# A helical minibinder against sarcosine oxidase subunit gamma

The starting design was a 64-residue minibinder that lay across the gamma subunit of sarcosine oxidase from Jannaschia helgolandensis. Every structure and every effect on binding described here was a computational prediction, not a measurement.

Target sequence: MSDISITVRPPVGMITLRGDMTALGKATKKVAACALPPMRMSTASDTGRLMWMSPDELMLVCDHSDADRLVADMTQVLGTAFTTVINVSDARQIFDIKGIDTENLLSKLMPVNFDTFAETEVRRTRMAQIPAAIWREGDRWRVMCFRSVALYAEDVLRNAMPVGA

Starting binder: GRKLTPKEAFIIFDIAYEDGYVDVAQSVDDNDPEEGLKDPEARKEYEELKEIFKKVHAYIKSEQ

The predicted pose of the binder on its target:
């Protein structure tokens, strides 16, 4: 039986977009081929995954090497609209969690019902005591938090693993 | 001390926003942020974060 694996993701492109959601959605559709997602959902393309984070916030997860170009292109499309598009890749950390019973591990740490978690759902929640976002990517769960607390987040995840399974 | 770059100023705001908004949304309904924001105190805190964002946005624009 394979155990749960926790991977500290190498650099990933992460772009925060804030402001007028209609304007943001037009820019992300044009530049990244991602339609504006519904509340608490995500949309995806070959470029990346665009996640709804709050009523005036989106997050685009993409290849790290694409992030600055995507910011520049979306900023050009948005022009003088009341929006902010910022590459935050160096301020965030993503963890991949994979394996049998991963949902049991995660439910110890966050108030999320994994039985009803939709394929495109994104949940902004607390993992233990820190803000985090969680979503599904293929056969793994992804947890995102601020880099400033990434060592704590890793410890929390590893300490929740089953002992002597 | 040095002057903050626009990116640094935004990241400081982003951290403060996350601490404020996520705690508010989680305390009332973690599956529906708009339902959570029906609470008057939660709405007030959210509106204060939006006012801070306006200041950060103005700073970013002034440093172009």
């Amino acid at each position: 039986m394979s155990d749960i694996s926790i991977t500290v993701r190498p650099p990933v492109g992460m772009i925060t977009l804030r402001g007028d959601m209609t304007a943001l959605g037009k820019a992300t559709k044009k530049v990244a081929a991602c339609a504006l997602p519904p509340m608490r959902m995500s949309t995806a393309s070959d470029t990346g995954r665009l996640m709804w984070m709050s009523p005036d916030e989106l997050m685009l997860v993409c290849d790290h090497s694409d992030a600055d170009r995507l910011v520049a292109d979306m900023t050009q499309v948005l022009g003088t609209a009341f929006t902010t598009v910022i590459n935050v890749s160096d301020a965030r950390q993503i963890f991949d969690i994979k394996g049998i019973d991963t949902e049991n591990l995660l439910s110890k740490l966050m108030p999320v019902n994994f039985d009803t978690f939709a394929e495109t759902e994104v949940r902004r929640t607390r993992m233990a005591q820190i803000p985090a976002a969680i979503w599904r990517e293929g056969d793994r769960w992804r947890v995102m938090c601020f880099r400033s607390v990434a060592l704590y987040a890793e410890d929390v995840l590893r300490n929740a693993m089953p002992v002597g399974a | 001390g040095r002057k903050l770059t626009p990116k640094e100023a935004f990241i400081i705001f982003d951290i403060a926003y996350e601490d404020g908004y996520v705690d508010v949304a989680q305390s009332v309904d973690d599956n529906d942020p708009e339902e959570g924001l029906k609470d008057p105190e939660a709405r007030k805190e959210y509106e204060e974060l939006k006012e801070i964002f306006k200041k950060v946005h103005a700073y970013i624009k002034s440093e172009q």

Helix 1 supplied most of the interface. Its Phe10, Phe13 and Tyr17 gathered around target Arg18, while its acids formed salt bridges with target arginines: Asp14 with Arg18 and Arg92, Glu18 with Arg124, and Asp23 with Arg126. The following loop reached target Arg40 and Arg123, helix 2 met target Met39, and helix 3 covered the target from Phe82 to Thr84.

Each mutant was made from and compared with the reference, meaning the best design up to that point.

## p.Ala25Leu

This mutant scored above the starting design and became the reference. Ala25, in helix 1, had made no lasting contact with the target, whereas leucine reached target Arg124. Binder Gln26 also gained a hydrogen bond to target Arg126. Arginine has a hydrocarbon stem as well as a charged tip, so a larger nonpolar neighbour plausibly helped by covering more of it.

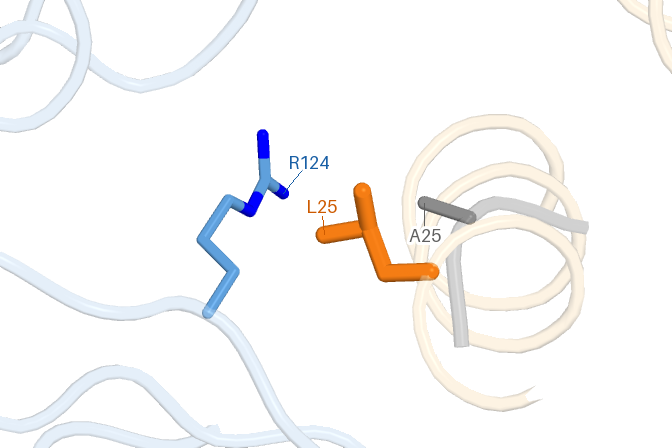
The p.Ala25Leu substitution beside target Arg124, with the old side chain in gray, the new one in orange and the target in blue. Only one of the repeated predictions is pictured each time, with dashes for its possible hydrogen bonds; the text goes by what most predictions agree on, which may be fewer bonds.

## p.Tyr17Val

Valine scored level with the reference and was not kept. Tyr17, in helix 1, had rested against target Arg18 and Ser54 and hydrogen-bonded to Ser54 and Asp56; valine only grazed Arg18. Elsewhere, binder Glu18 lost its salt bridge to target Arg92, but new hydrogen bonds joined binder Tyr21 to target Arg18 and binder Gln26 to target Thr125. These may have offset the losses.

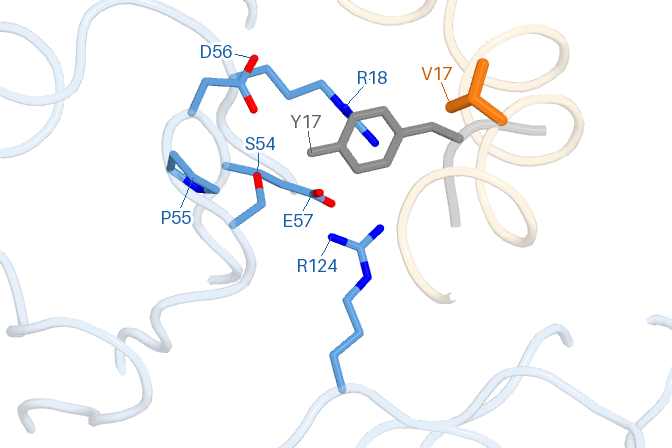
The p.Tyr17Val substitution among target Arg18, Ser54 and Asp56.

## p.Pro33Tyr

The calculation disfavored this substitution. Pro33, in helix 2, had nestled against target Met39 and Trp52, and with tyrosine the binder could not be placed reliably. The site may suit a compact, rigid ring, although there were no dependable new contacts to confirm that.

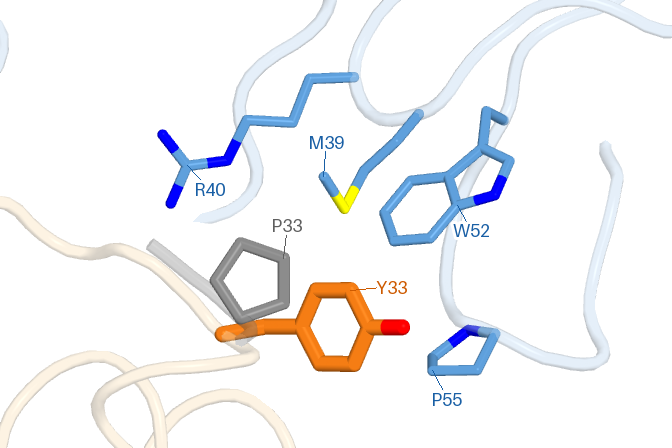
The p.Pro33Tyr substitution near target Met39, Arg40 and Trp52.

## p.Phe13Met

Methionine scored far below the reference. Binder Phe13 had lain against target Arg18, and the mutant gave no trustworthy binding arrangement. An aromatic ring offers arginine a flat, electron-rich surface, which a flexible methionine probably could not replace.

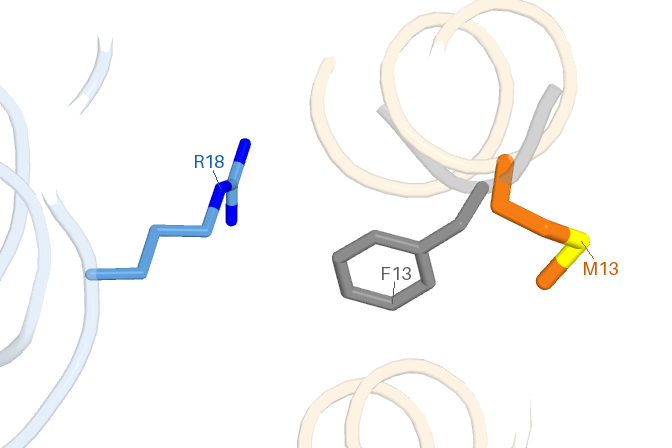
The p.Phe13Met substitution next to target Arg18.

## p.Tyr17Glu

This mutant was strongly disfavored. Its position on the target was uncertain, leaving no clear replacement for the tyrosine's contacts with target Arg18, Ser54 and Asp56. Since valine had been tolerated, loss of the ring alone seemed an insufficient explanation. A negative charge near target Asp56 and Glu57 was a likelier cause.

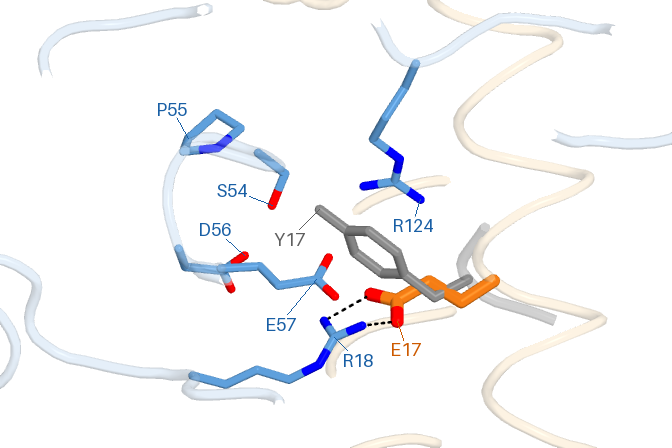
The p.Tyr17Glu substitution with target Arg18, Ser54, Asp56 and Glu57.

## p.Asp14Pro

With proline here, the design scored far below the reference. Binder Asp14 had bridged target Arg18 and Arg92 and touched Phe146, while the mutant found no convincing placement. Proline both removed the charge and took a backbone hydrogen-bond donor out of helix 1, and either could have done the damage.

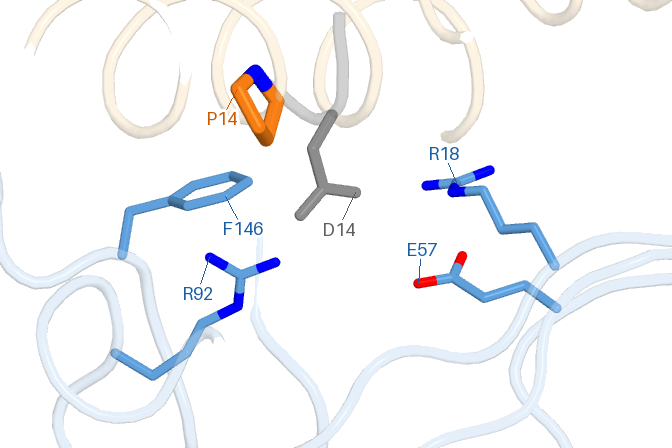
The p.Asp14Pro substitution among target Arg18, Arg92 and Phe146.

## p.Gln26Glu

The calculation strongly favored glutamate, and this mutant became the reference. Gln26, late in helix 1, had hydrogen-bonded to target Arg126. Glutamate stayed against that arginine and formed a salt bridge, while binder Val22 gained contact with target Arg124. Glutamine and glutamate are nearly the same shape, so the benefit probably came from adding negative charge beside an arginine-rich strand.

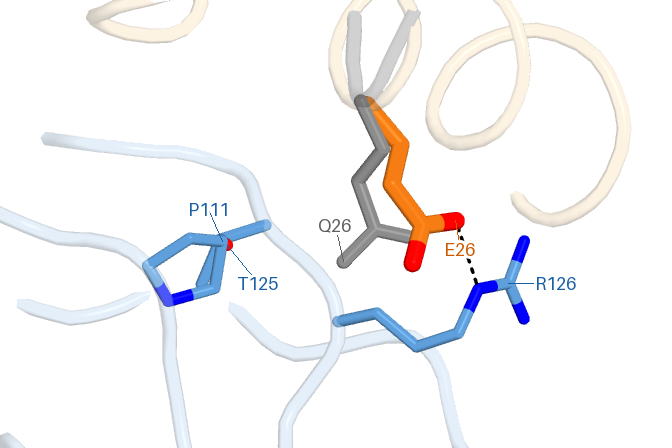
The p.Gln26Glu substitution near target Pro111, Thr125 and Arg126.

## p.Phe53Tyr

Tyrosine scored above the reference and was carried forward. Like the phenylalanine in helix 3 that it replaced, it sat against target Arg18, Phe82 and Thr84, but it also hydrogen-bonded to the backbone and side chain of Thr84. Binder Lys7 gained contact with target Ile86 as well. The added hydroxyl appeared to find polar partners without costing the ring its fit.

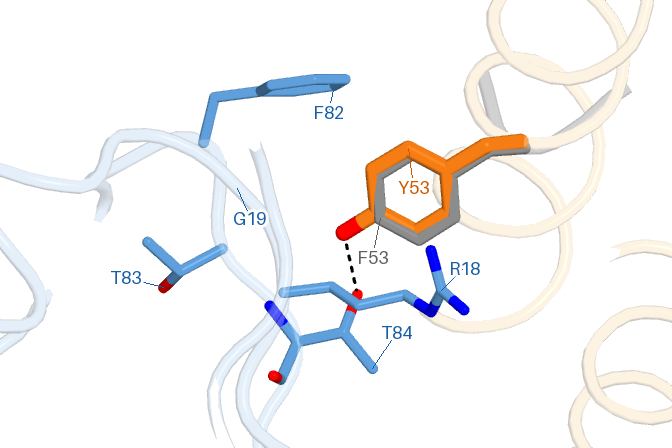
The p.Phe53Tyr substitution against target Arg18, Phe82 and Thr84.

## p.Asp14Glu

This substitution was neither favored nor disfavored, so aspartate stayed. The longer acid kept the salt bridge to target Arg92 and the contact with Phe146, and remained near the like charge of target Glu57. It exchanged the bridge to target Arg18 for a hydrogen bond to Thr16, while binder Glu18 lost its bridge to Arg92. The site seemed able to accommodate either acid by rearranging.

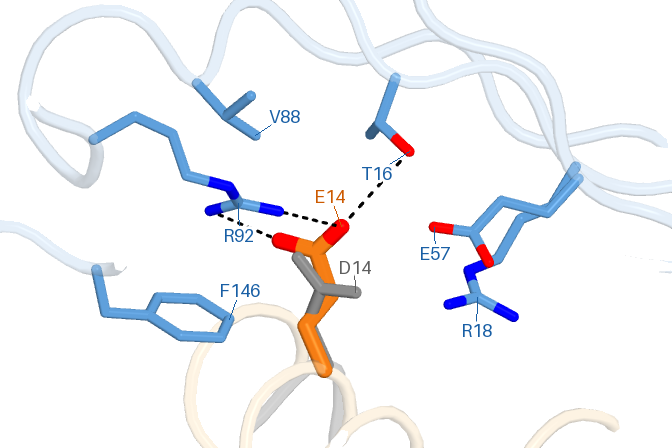
The p.Asp14Glu substitution with target Thr16, Arg18, Glu57 and Arg92.

## p.Asn31Glu

The mutant scored below the reference and was dropped. Asn31, in the binder's loop, had only brushed the target around Arg40, Pro111 and Arg123 to Thr125. Glu31 hydrogen-bonded to Arg40 through its own backbone but formed no salt bridge. Meanwhile binder Asp30 lost its bridge to Arg40, and binder Glu34 and Tyr46 lost contact with target Met39 and Pro55, respectively. Those losses may have outweighed the new bond.

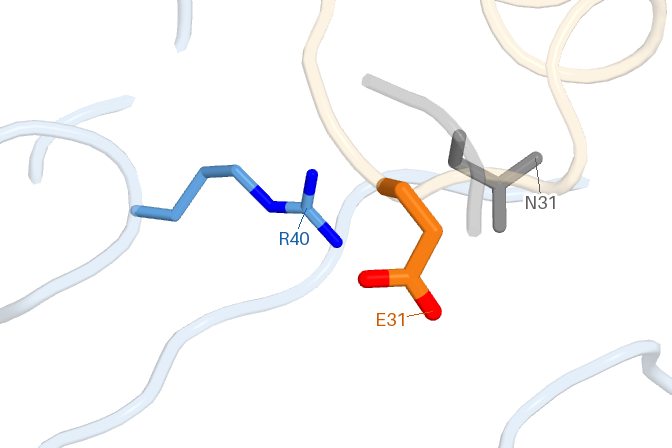
The p.Asn31Glu substitution beside target Arg40, with the old binder laid onto the new pose.

## p.Asp23Glu

The result was about even with the reference, which stood. Asp23, in helix 1, had formed a salt bridge with target Arg126, whereas glutamate made only a glancing contact. Binder Ile11 also came away from target Val88. The bridge may have been dispensable because binder Glu26 already paired with the same arginine.

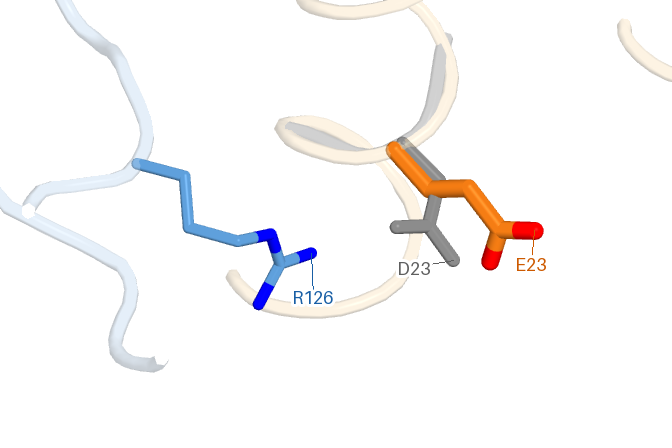
The p.Asp23Glu substitution next to target Arg126.

## p.Asp14Glu/p.Asp23Glu

Together, these substitutions again scored on a par with the reference, and neither was adopted. Each behaved as it had alone: binder Glu14 traded target Arg18 for Thr16 while holding Arg92, and binder Glu23 gave up the bridge to target Arg126. Bonds from binder Tyr17 to target Asp56 and from binder Glu18 to target Arg92 also disappeared. The contacts did not explain why this cost so little.

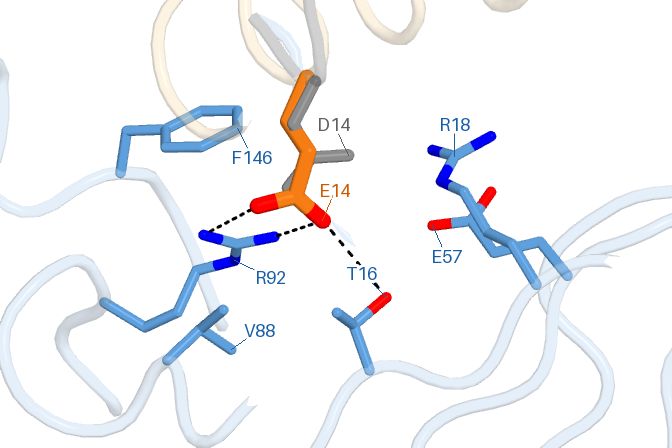
The p.Asp14Glu substitution of the double mutant, with target Thr16, Arg18 and Arg92.

## p.Tyr17His

Histidine was disfavored by the calculation. It stayed against target Arg18 and hydrogen-bonded to it, but lost the tyrosine's bonds to target Ser54 and Asp56. Valine had lost those too without penalty, so the difference may have lain in the compensating bonds elsewhere, which appeared with valine and not with histidine.

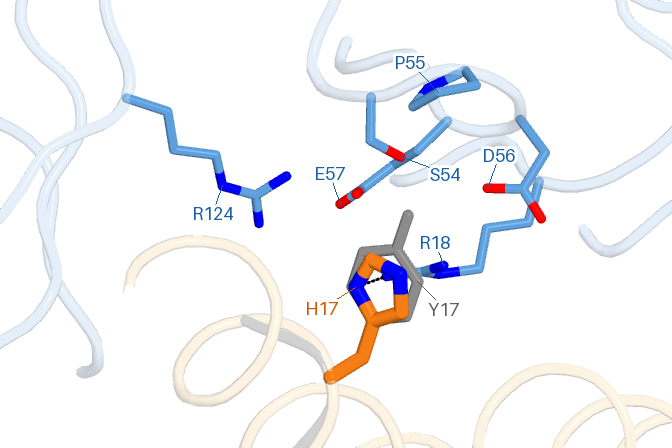
The p.Tyr17His substitution near target Arg18, Ser54 and Asp56.

## p.His57Lys

This mutant scored far below the reference. Lysine, in helix 3, preserved the histidine's contact with target Phe82 and its hydrogen bond to the backbone of Thr83. Binder Lys7 left target Ile86, and the backbone of binder Asp30 gained a bond to target Arg123. Such small shifts did not account for so large a drop; greater flexibility or added positive charge might have contributed.

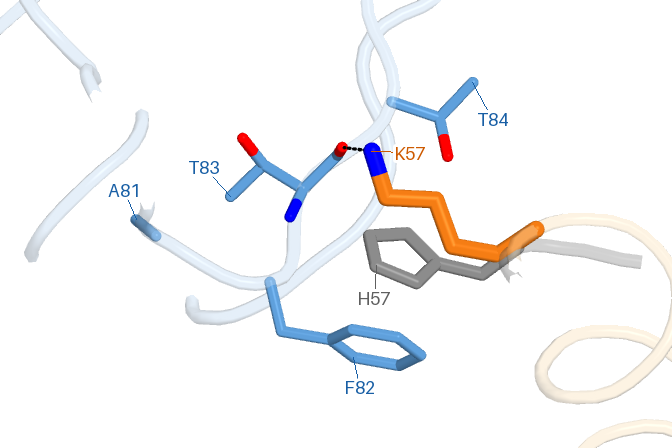
The p.His57Lys substitution beside target Phe82 and Thr83.

## p.Glu34Lys

The calculation strongly disfavored this charge reversal in helix 2. Both side chains leaned on target Met39, and binder Asn31 even gained a hydrogen bond to the backbone of target Arg124, so the contacts offered no explanation. Longer-range repulsion between lysine and the target's arginine-rich face was one possibility.

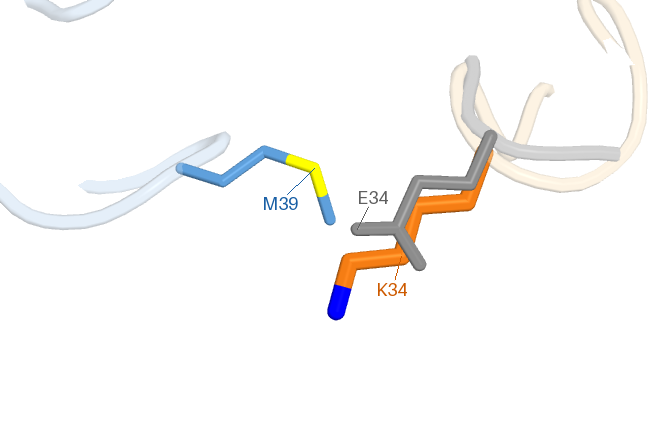
The p.Glu34Lys substitution against target Met39.

## p.Asn31Glu/p.Lys50Gln

The pair scored above the reference and replaced it. Where binder Asn31 had skimmed the surface, Glu31 now settled against target Arg123 and Thr125, with a salt bridge to the former and a hydrogen bond to the latter. In helix 3, Gln50 hydrogen-bonded to target Asp56, which Lys50 had scarcely reached. The backbone of binder Asp30 gained a bond to Arg123, while binder Tyr17 lost its bond to Asp56 and binder Lys54 left target Phe82.

Because p.Asn31Glu alone had been disfavored, p.Lys50Gln evidently helped in its presence. The glutamine was never tried alone, however, so whether the glutamate contributed remained open.

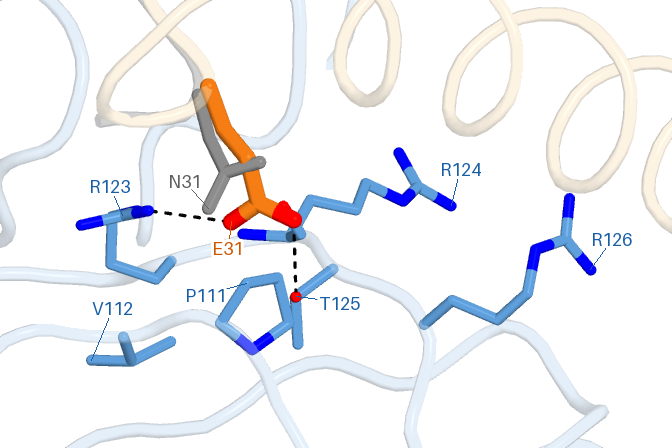
The p.Asn31Glu substitution of the double mutant, near target Arg123 and Thr125.

## The final design and what the predictions favored

The best design was this last mutant, p.Ala25Leu/p.Gln26Glu/p.Asn31Glu/p.Lys50Gln/p.Phe53Tyr. It scored far above the starting design, and its interface was predicted with confidence.

Final binder: GRKLTPKEAFIIFDIAYEDGYVDVLESVDDEDPEEGLKDPEARKEYEELQEIYKKVHAYIKSEQ

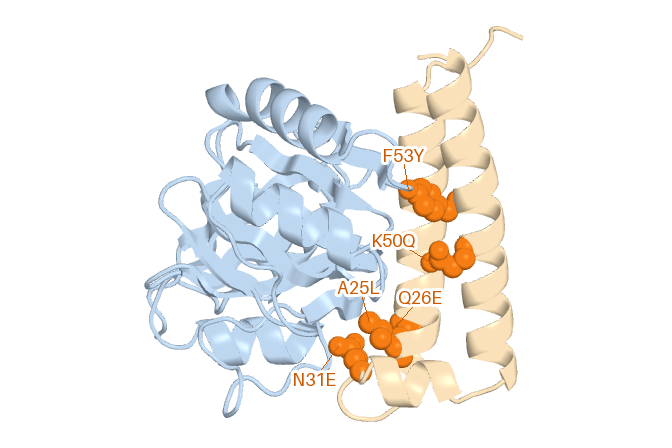
The final complex, with the target in pale blue, the binder in pale orange and the side chains that differ from the start as orange spheres.

The predictions favored a binder that met the target's arginines with both acids and nonpolar surface. Helix 1 carried most of the modelled interface: an aromatic ring at binder position 13 against target Arg18, either acid at 14 toward Arg92, leucine at 25 against Arg124, and glutamate at 26 paired with Arg126. Binder Phe10, Glu18, Tyr21 and Val22 also made broad contact but were never varied.

Beyond that helix, the calculation preferred a compact proline at binder position 33 beside target Met39 and Trp52, a hydrogen-bonding tyrosine at 53 beside Thr84, and histidine at 57 beside Phe82. Glutamate at 31 was favored only in company with glutamine at 50.

The binder substitutions to avoid, by these predictions, were lysine at 34 or 57, proline at 14, methionine at 13, tyrosine at 33, and glutamate or histidine at 17, where tyrosine and valine fared alike. Lengthening the acids at 14 and 23 brought no predicted gain.